# Mutating a nanobody against Staphylococcus aureus XerD

The target was the core-binding domain of the tyrosine recombinase XerD from Staphylococcus aureus.

Target sequence: METIIEEYLRFIQIEKGLSSNTIGAYRRDLKKYQDYMTEHHISHIDFIDRQLIQECLGHLIDQGQSAKSIARFISTIRSFHQFAI

Starting nanobody, numbered sequentially along the chain: EVQLVESGGGLVQAGGSLRLSCAASGFTISGFYMGWYRQAPGKQRVVVASINVGGRANYPDSVKGRFTISRDNAKNTVYLQMNSLKPEDTAVYYCAKIDADIDDFDMHWGQGTQVTVSS

A model of the two together, with the target as the first chain:
Amino acid sequence: METIIEEYLRFIQIEKGLSSNTIGAYRRDLKKYQDYMTEHHISHIDFIDRQLIQECLGHLIDQGQSAKSIARFISTIRSFHQFAI
Amino acid sequence: EVQLVESGGGLVQAGGSLRLSCAASGFTISGFYMGWYRQAPGKQRVVVASINVGGRANYPDSVKGRFTISRDNAKNTVYLQMNSLKPEDTAVYYCAKIDADIDDFDMHWGQGTQVTVSS
């Protein structure tokens, strides 16, 4: 899973021309995502289902993340999964 | 239409208690994450309690042991019991319905209720 995350970040940096601040924010979001999936014993993107994603979002809510941060996290995860198809 | 109406705020002395109510309409509260947030002047809105679909509550350390979220599904109402109140708890308190879904994210807020804790 770490490898496909790095491929995605290189892809959006090259193809989208995004600022280093934007890439950094996406990297932080994907780090949270990877850490959550590792804690739940998921090592491959193909085994992530909708329920696991919903539980991950609930975890971020419980940690007190702002609505803006959660919305950005969802946008990042959606884009990442679109890339990985 | 989703509506959330908070009540029960007011002025209370430090060490006192308040119980906030959030009457919900336009949806069934048992199907969603529900939360209480607060916003002090010049500060960002932060969570103080949440309750998930399964009924598990969660609290930040700043209020843990003093605040209790609960719900009454028959009345479609969420509560926040606030004990041992401190001046730093002074804020507008908001009830929230949390739609956290990979396809759609939204938070629906009530109008808020003012809580003021005097020293």

All structures here, and every gain, loss or lack of change in binding, were computed rather than measured.

## 1. R56Y and M107V

Pairing R56Y in CDR2 with M107V in CDR3 left predicted binding as poor as before. Neither this candidate nor the starting nanobody had a reliable placement on XerD, so no contacts could be compared. The starting nanobody remained the template for further mutations.

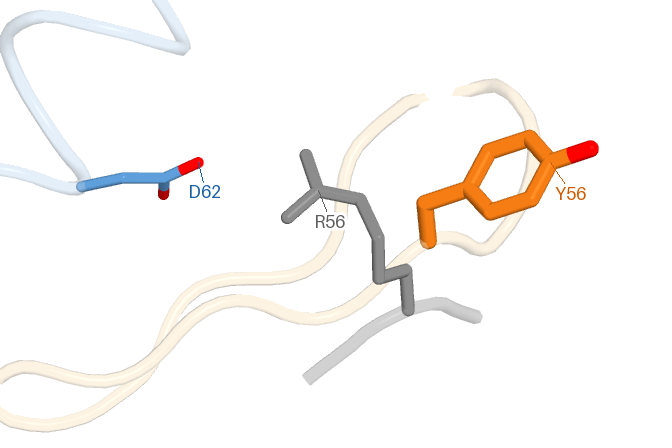
R56Y near target D62, with the old side chain in gray, the new one in orange and the target residue in blue. Dashes in these pictures mark polar contacts in a single prediction; the text goes by what most predictions agree on, which may be fewer bonds.

## 2. N58R, F105Y and M107F

N58R in CDR2, with F105Y and M107F in CDR3, was predicted neither to strengthen nor to weaken binding. Adding a positive charge, a hydroxyl and an aromatic ring still produced no well-defined interface.

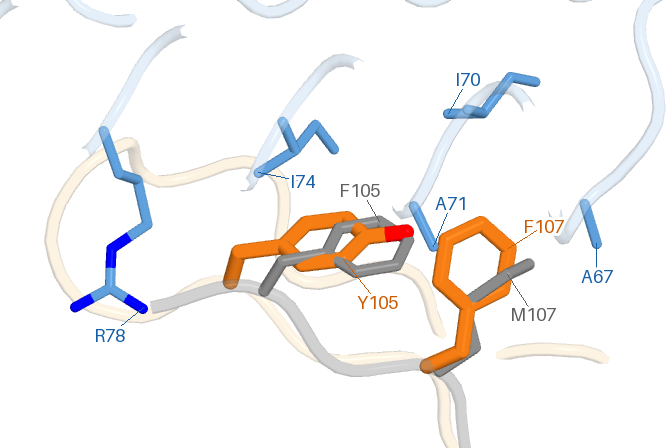
F105Y and M107F near target A67, I70, A71, I74 and R78, with the old binder overlaid on the new pose.

## 3. Y33F

On its own, the CDR1 mutation Y33F made no difference to predicted binding. Removing the hydroxyl left a more hydrophobic ring, but the nanobody's position stayed uncertain.

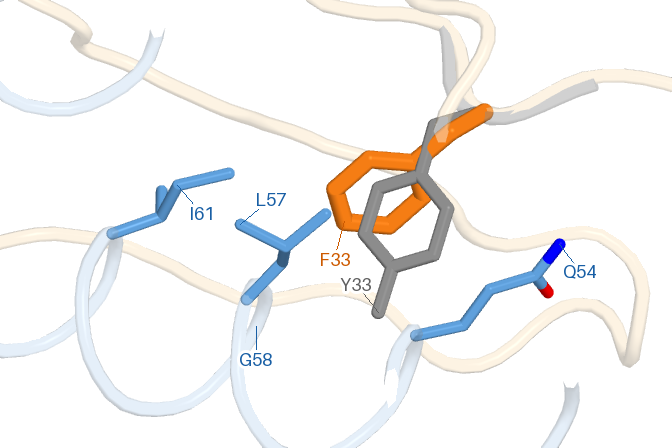
Y33F near target Q54, L57, G58 and I61, with the old binder overlaid on the new pose.

## 4. S50K

With S50K in CDR2, predicted binding stayed equally poor. A long, positively charged side chain replaced a small polar one without settling the nanobody onto the target.

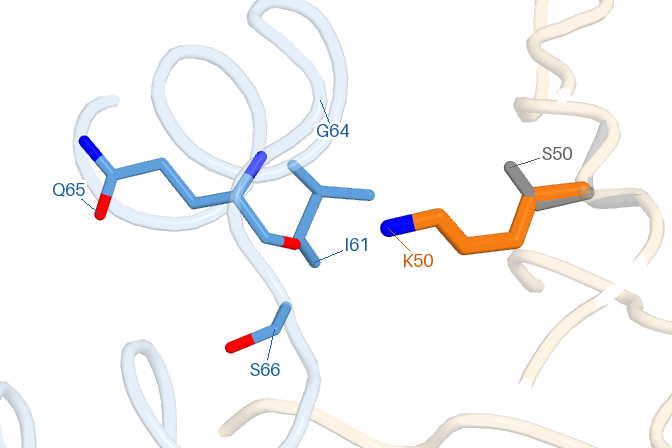
S50K near target I61, G64, Q65 and S66, with the old binder overlaid on the new pose.

## 5. D101Q, I102V and D103Q

The CDR3 mutations D101Q, I102V and D103Q also had a neutral predicted effect. They removed two negative charges and shortened a hydrophobic side chain, but with no credible interface to disrupt, this said little about those residues' value.

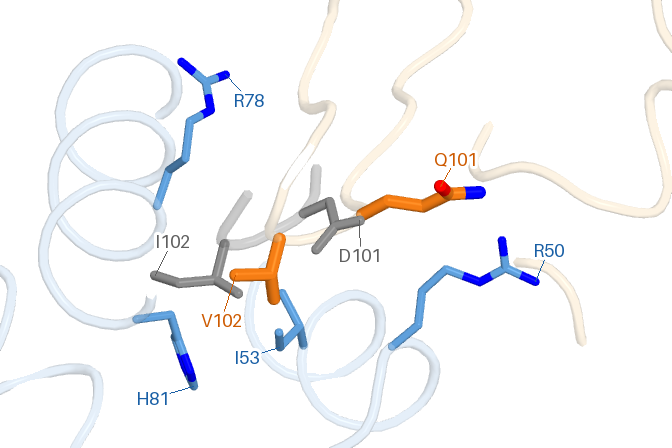
I102V and D101Q near target R50, I53, R78 and H81, with the old binder overlaid on the new pose.

## 6. Y33F, D99N and A100L

Combining Y33F with the CDR3 mutations D99N and A100L was predicted to strengthen binding greatly. The nanobody now took a defined position against the target's helices. Its F33 rested on target G58 and I61, and L100 met target L57, while N99 had no consistent partner.

Leucine reaches farther than alanine and may have supplied a missing hydrophobic anchor, while the target's glycine leaves room for a ring to lie close. Y33F had not sufficed alone, however, and no single mutation could be credited. This candidate became the template.

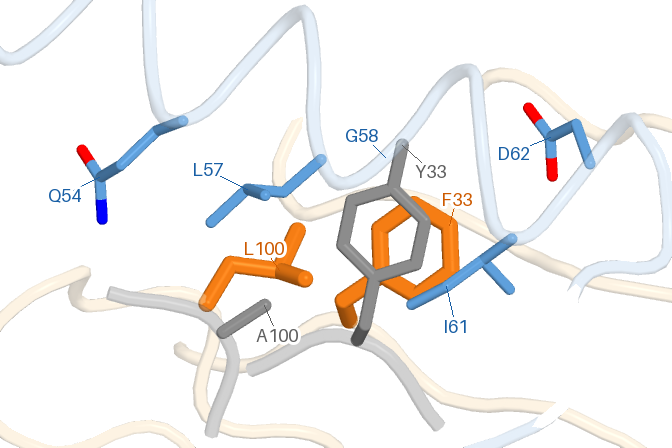
Y33F and A100L beside target Q54, L57, G58, I61 and D62.

## 7. L100T and I102K

Predicted binding weakened sharply with L100T and I102K in CDR3. In the template, L100 touched target L57, and I102 lay against target I53, I77 and R78. The candidate lost its defined placement. Threonine probably covered the target leucine less well, and lysine would bring a positive charge into a largely hydrophobic site beside an arginine. Either could have been responsible.

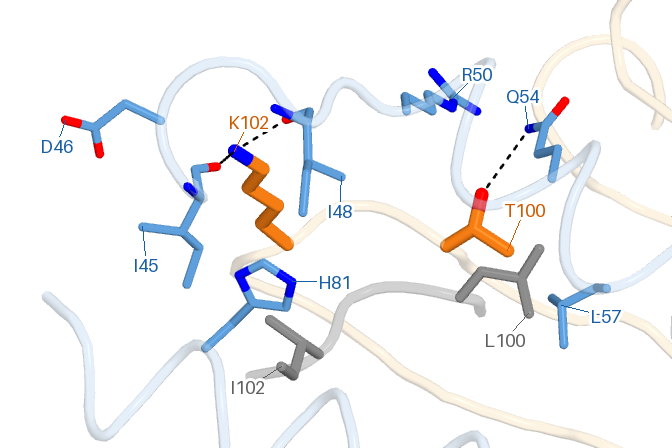
I102K and L100T near target residues including R50, Q54, L57 and H81, with the old binder overlaid on the new pose.

## 8. G31D and N58Y

G31D in CDR1 and N58Y in CDR2 were together predicted to weaken binding greatly. Nanobody G31 had made no lasting contact, whereas N58 had leaned against target D62. After mutation, the complex could not be modelled reliably. Tyrosine may have been too bulky there, or losing glycine may have strained CDR1.

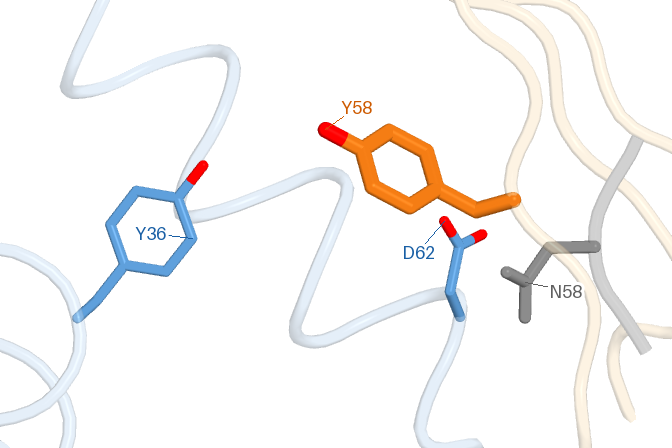
N58Y with target Y36 and D62.

## 9. D103E

The CDR3 mutation D103E was predicted to weaken binding. Aspartate had formed salt bridges with target R50 and R78, but glutamate kept only the bridge to R78. Next door, nanobody I102 shifted from target I77 and R78 toward I74. Since the charge was unchanged, the extra methylene probably spoiled the local fit.

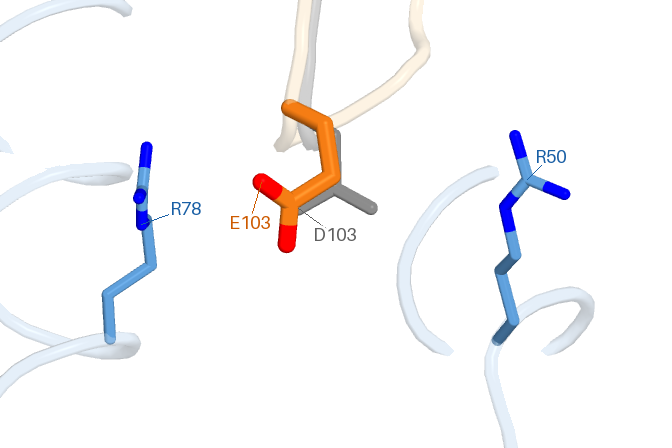
D103E with target R50 and R78.

## 10. F33Y and D103Y

Together, F33Y and D103Y left predicted binding about the same. Nanobody Y33 kept the ring contacts with target G58 and I61, adding hydrogen bonds to D62 and the G58 backbone. Nanobody Y103 rested against target R50 but gave up the salt bridges.

Elsewhere, nanobody N58 gained a hydrogen bond to the target D62 backbone, F105 reached target A71, and I102 traded target I77 for I74. These gains may have offset the lost charge pairing. The template was unchanged.

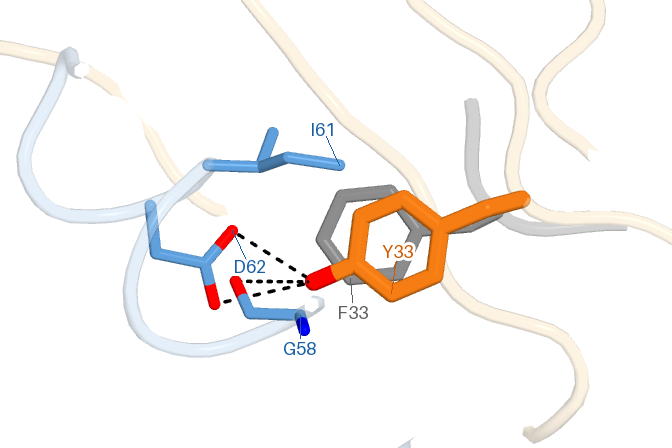
F33Y with target G58, I61 and D62.

## 11. F33M, D103Y and F105L

The candidate carrying F33M, D103Y and F105L was predicted to bind far more weakly, and its placement became uncertain. It removed the ring lying on target G58 and I61, the carboxylate bridging target R50 and R78, and the ring covering target I70 and I74. D103Y had been tolerated alongside F33Y, so the lost rings, the absence of compensating hydrogen bonds, or both may explain the difference.

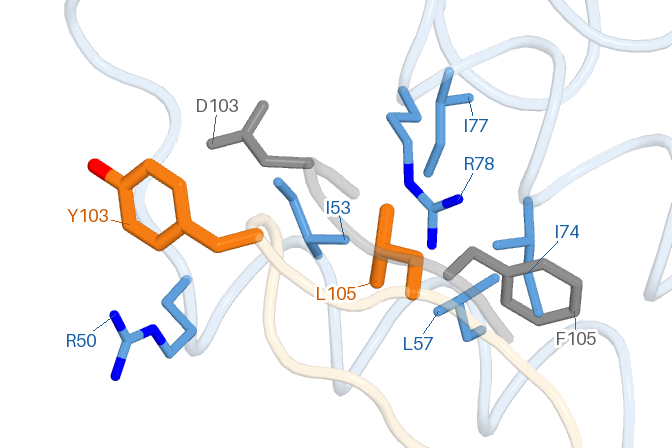
F105L and D103Y near target R50, I53, L57, I74, I77 and R78, with the old binder overlaid on the new pose.

## 12. D106G

D106G in CDR3 was predicted to strengthen binding. Neither aspartate nor glycine consistently touched the target, so contacts did not explain the gain. Glycine may have let the loop adopt a more comfortable backbone shape. The mutation joined the template.

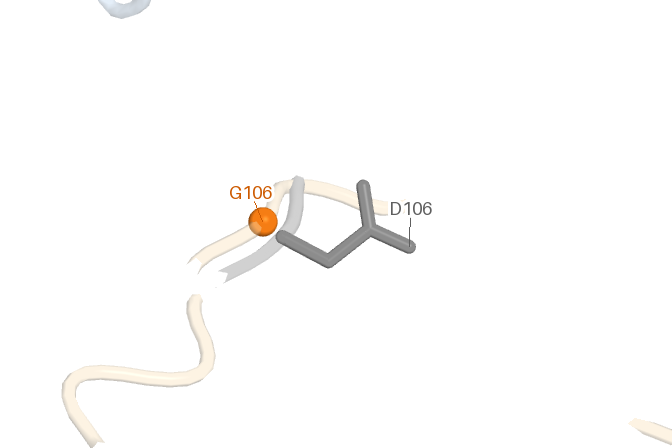
D106G, with no target residue close enough to be drawn.

## 13. F33M, N58R and D101E

Predicted binding weakened when F33M, N58R and the CDR3 mutation D101E were combined. Each position kept its partners: M33 touched target G58 and I61, R58 touched target D62, and E101 paired with target R50 while adding a hydrogen bond to Q54.

The cost may have arisen nearby. Nanobody D103 lost its salt bridge to target R50, I102 lost target I77, and M107 moved from target A67 to I61. A new hydrogen bond thus did not guarantee a better interface.

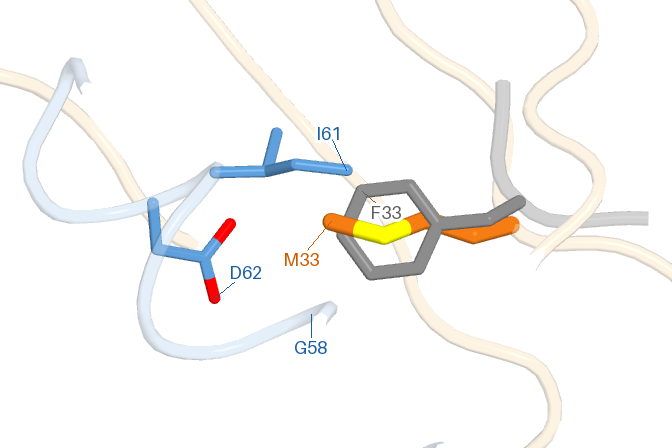
F33M with target G58, I61 and D62.

## 14. F33Q, I102W and M107V

F33Q, I102W and M107V were predicted to weaken binding severely, leaving no dependable model of the complex. Template I102 had nestled against target I53, I77 and R78, with its backbone hydrogen-bonded to R78, and tryptophan may have been too large for that space. Glutamine also replaced the ring on target G58 and I61 with a polar group, while valine shortened the side chain touching target A67. These effects could not be separated.

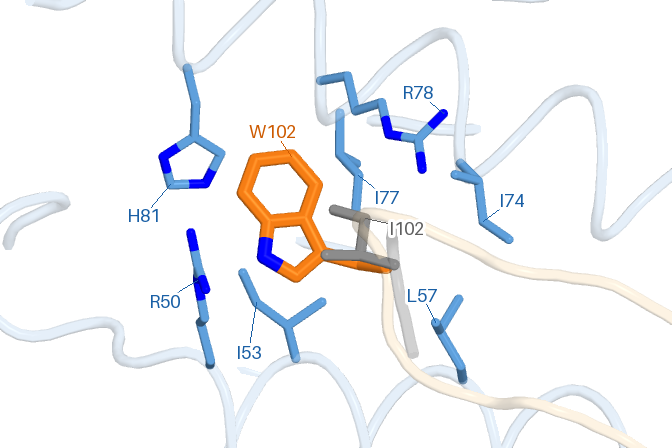
I102W among target R50, I53, L57, I74, I77, R78 and H81.

## 15. D103K

D103K alone produced a large predicted weakening of binding. Aspartate had bridged target R50 and R78, and with lysine the nanobody no longer held a clear position. The likely cause was that reversing the charge turned attraction to those arginines into repulsion.

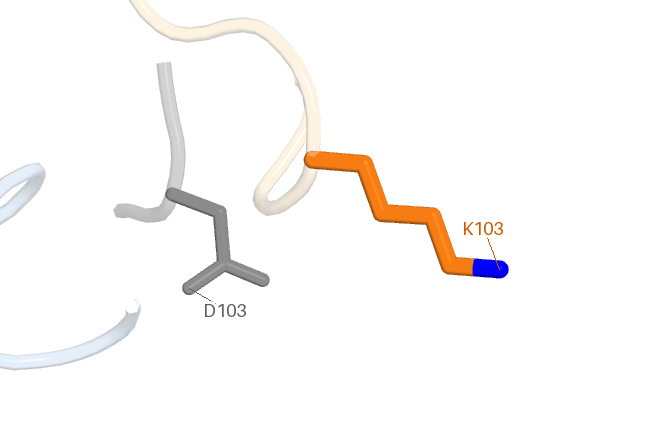
D103K, with the old binder overlaid on the new pose and no target residue close enough to be drawn.

## 16. I29V and M107I

I29V in CDR1 and M107I in CDR3 were predicted to strengthen binding. Nanobody position 29 had no persistent target contact before or after, and I107 touched target A67 just as methionine had. The stiffer, branched isoleucine may have fitted more snugly, but the contacts did not reveal which mutation helped or why. Both were kept.

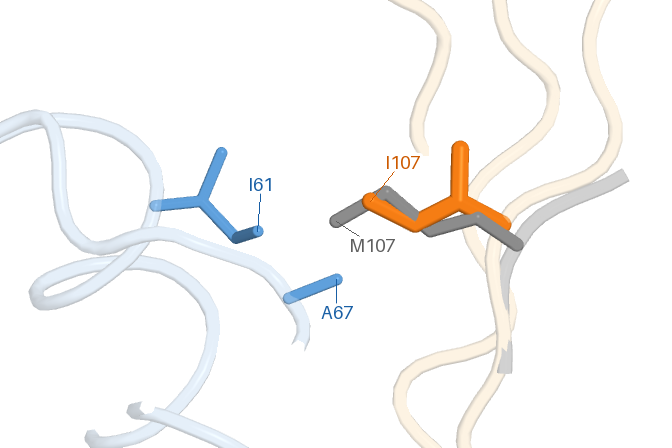
M107I with target I61 and A67.

## The resulting nanobody

Candidate 16 was the best overall, carrying I29V, Y33F, D99N, A100L, D106G and M107I. It was predicted to bind far more strongly than the starting nanobody, with moderate confidence in the modelled interface.

Final sequence: EVQLVESGGGLVQAGGSLRLSCAASGFTVSGFFMGWYRQAPGKQRVVVASINVGGRANYPDSVKGRFTISRDNAKNTVYLQMNSLKPEDTAVYYCAKINLDIDDFGIHWGQGTQVTVSS

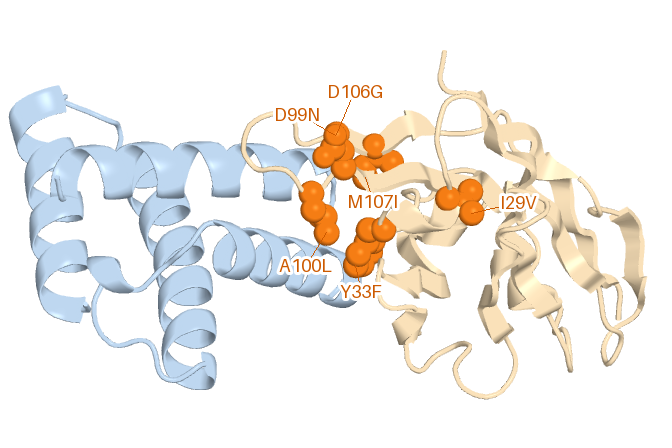
The final complex, with the target in pale blue, the nanobody in pale orange and side chains that differ from the start as orange spheres.

## What this target wants from a binder

The predictions favored hydrophobic coverage of the target's helices, mostly by CDR3. Nanobody L100 covered target L57 and G58, I102 met target I53, I74 and I77, and F105 lay on target A67, I70 and I74. Nanobody I98 and I107 added contacts with target I61 and A67, respectively. In CDR1, an aromatic residue at position 33 appeared to suit target G58 and I61.

Polar contacts completed the modelled site. Nanobody D101 paired with target R50, D103 bridged target R50 and R78, and the I102 backbone hydrogen-bonded to target R78. Nanobody S50 and N58 engaged target D62. Glycine was preferred to aspartate at nanobody position 106 despite having no regular partner.

The predictions most directly disfavored lysine at nanobody position 103 and, less strongly, glutamate. They also disfavored combinations that removed the ring at 33 or 105, made 100 polar, put charge or extra bulk at 102, or enlarged 58, although none of those mutations was tested alone.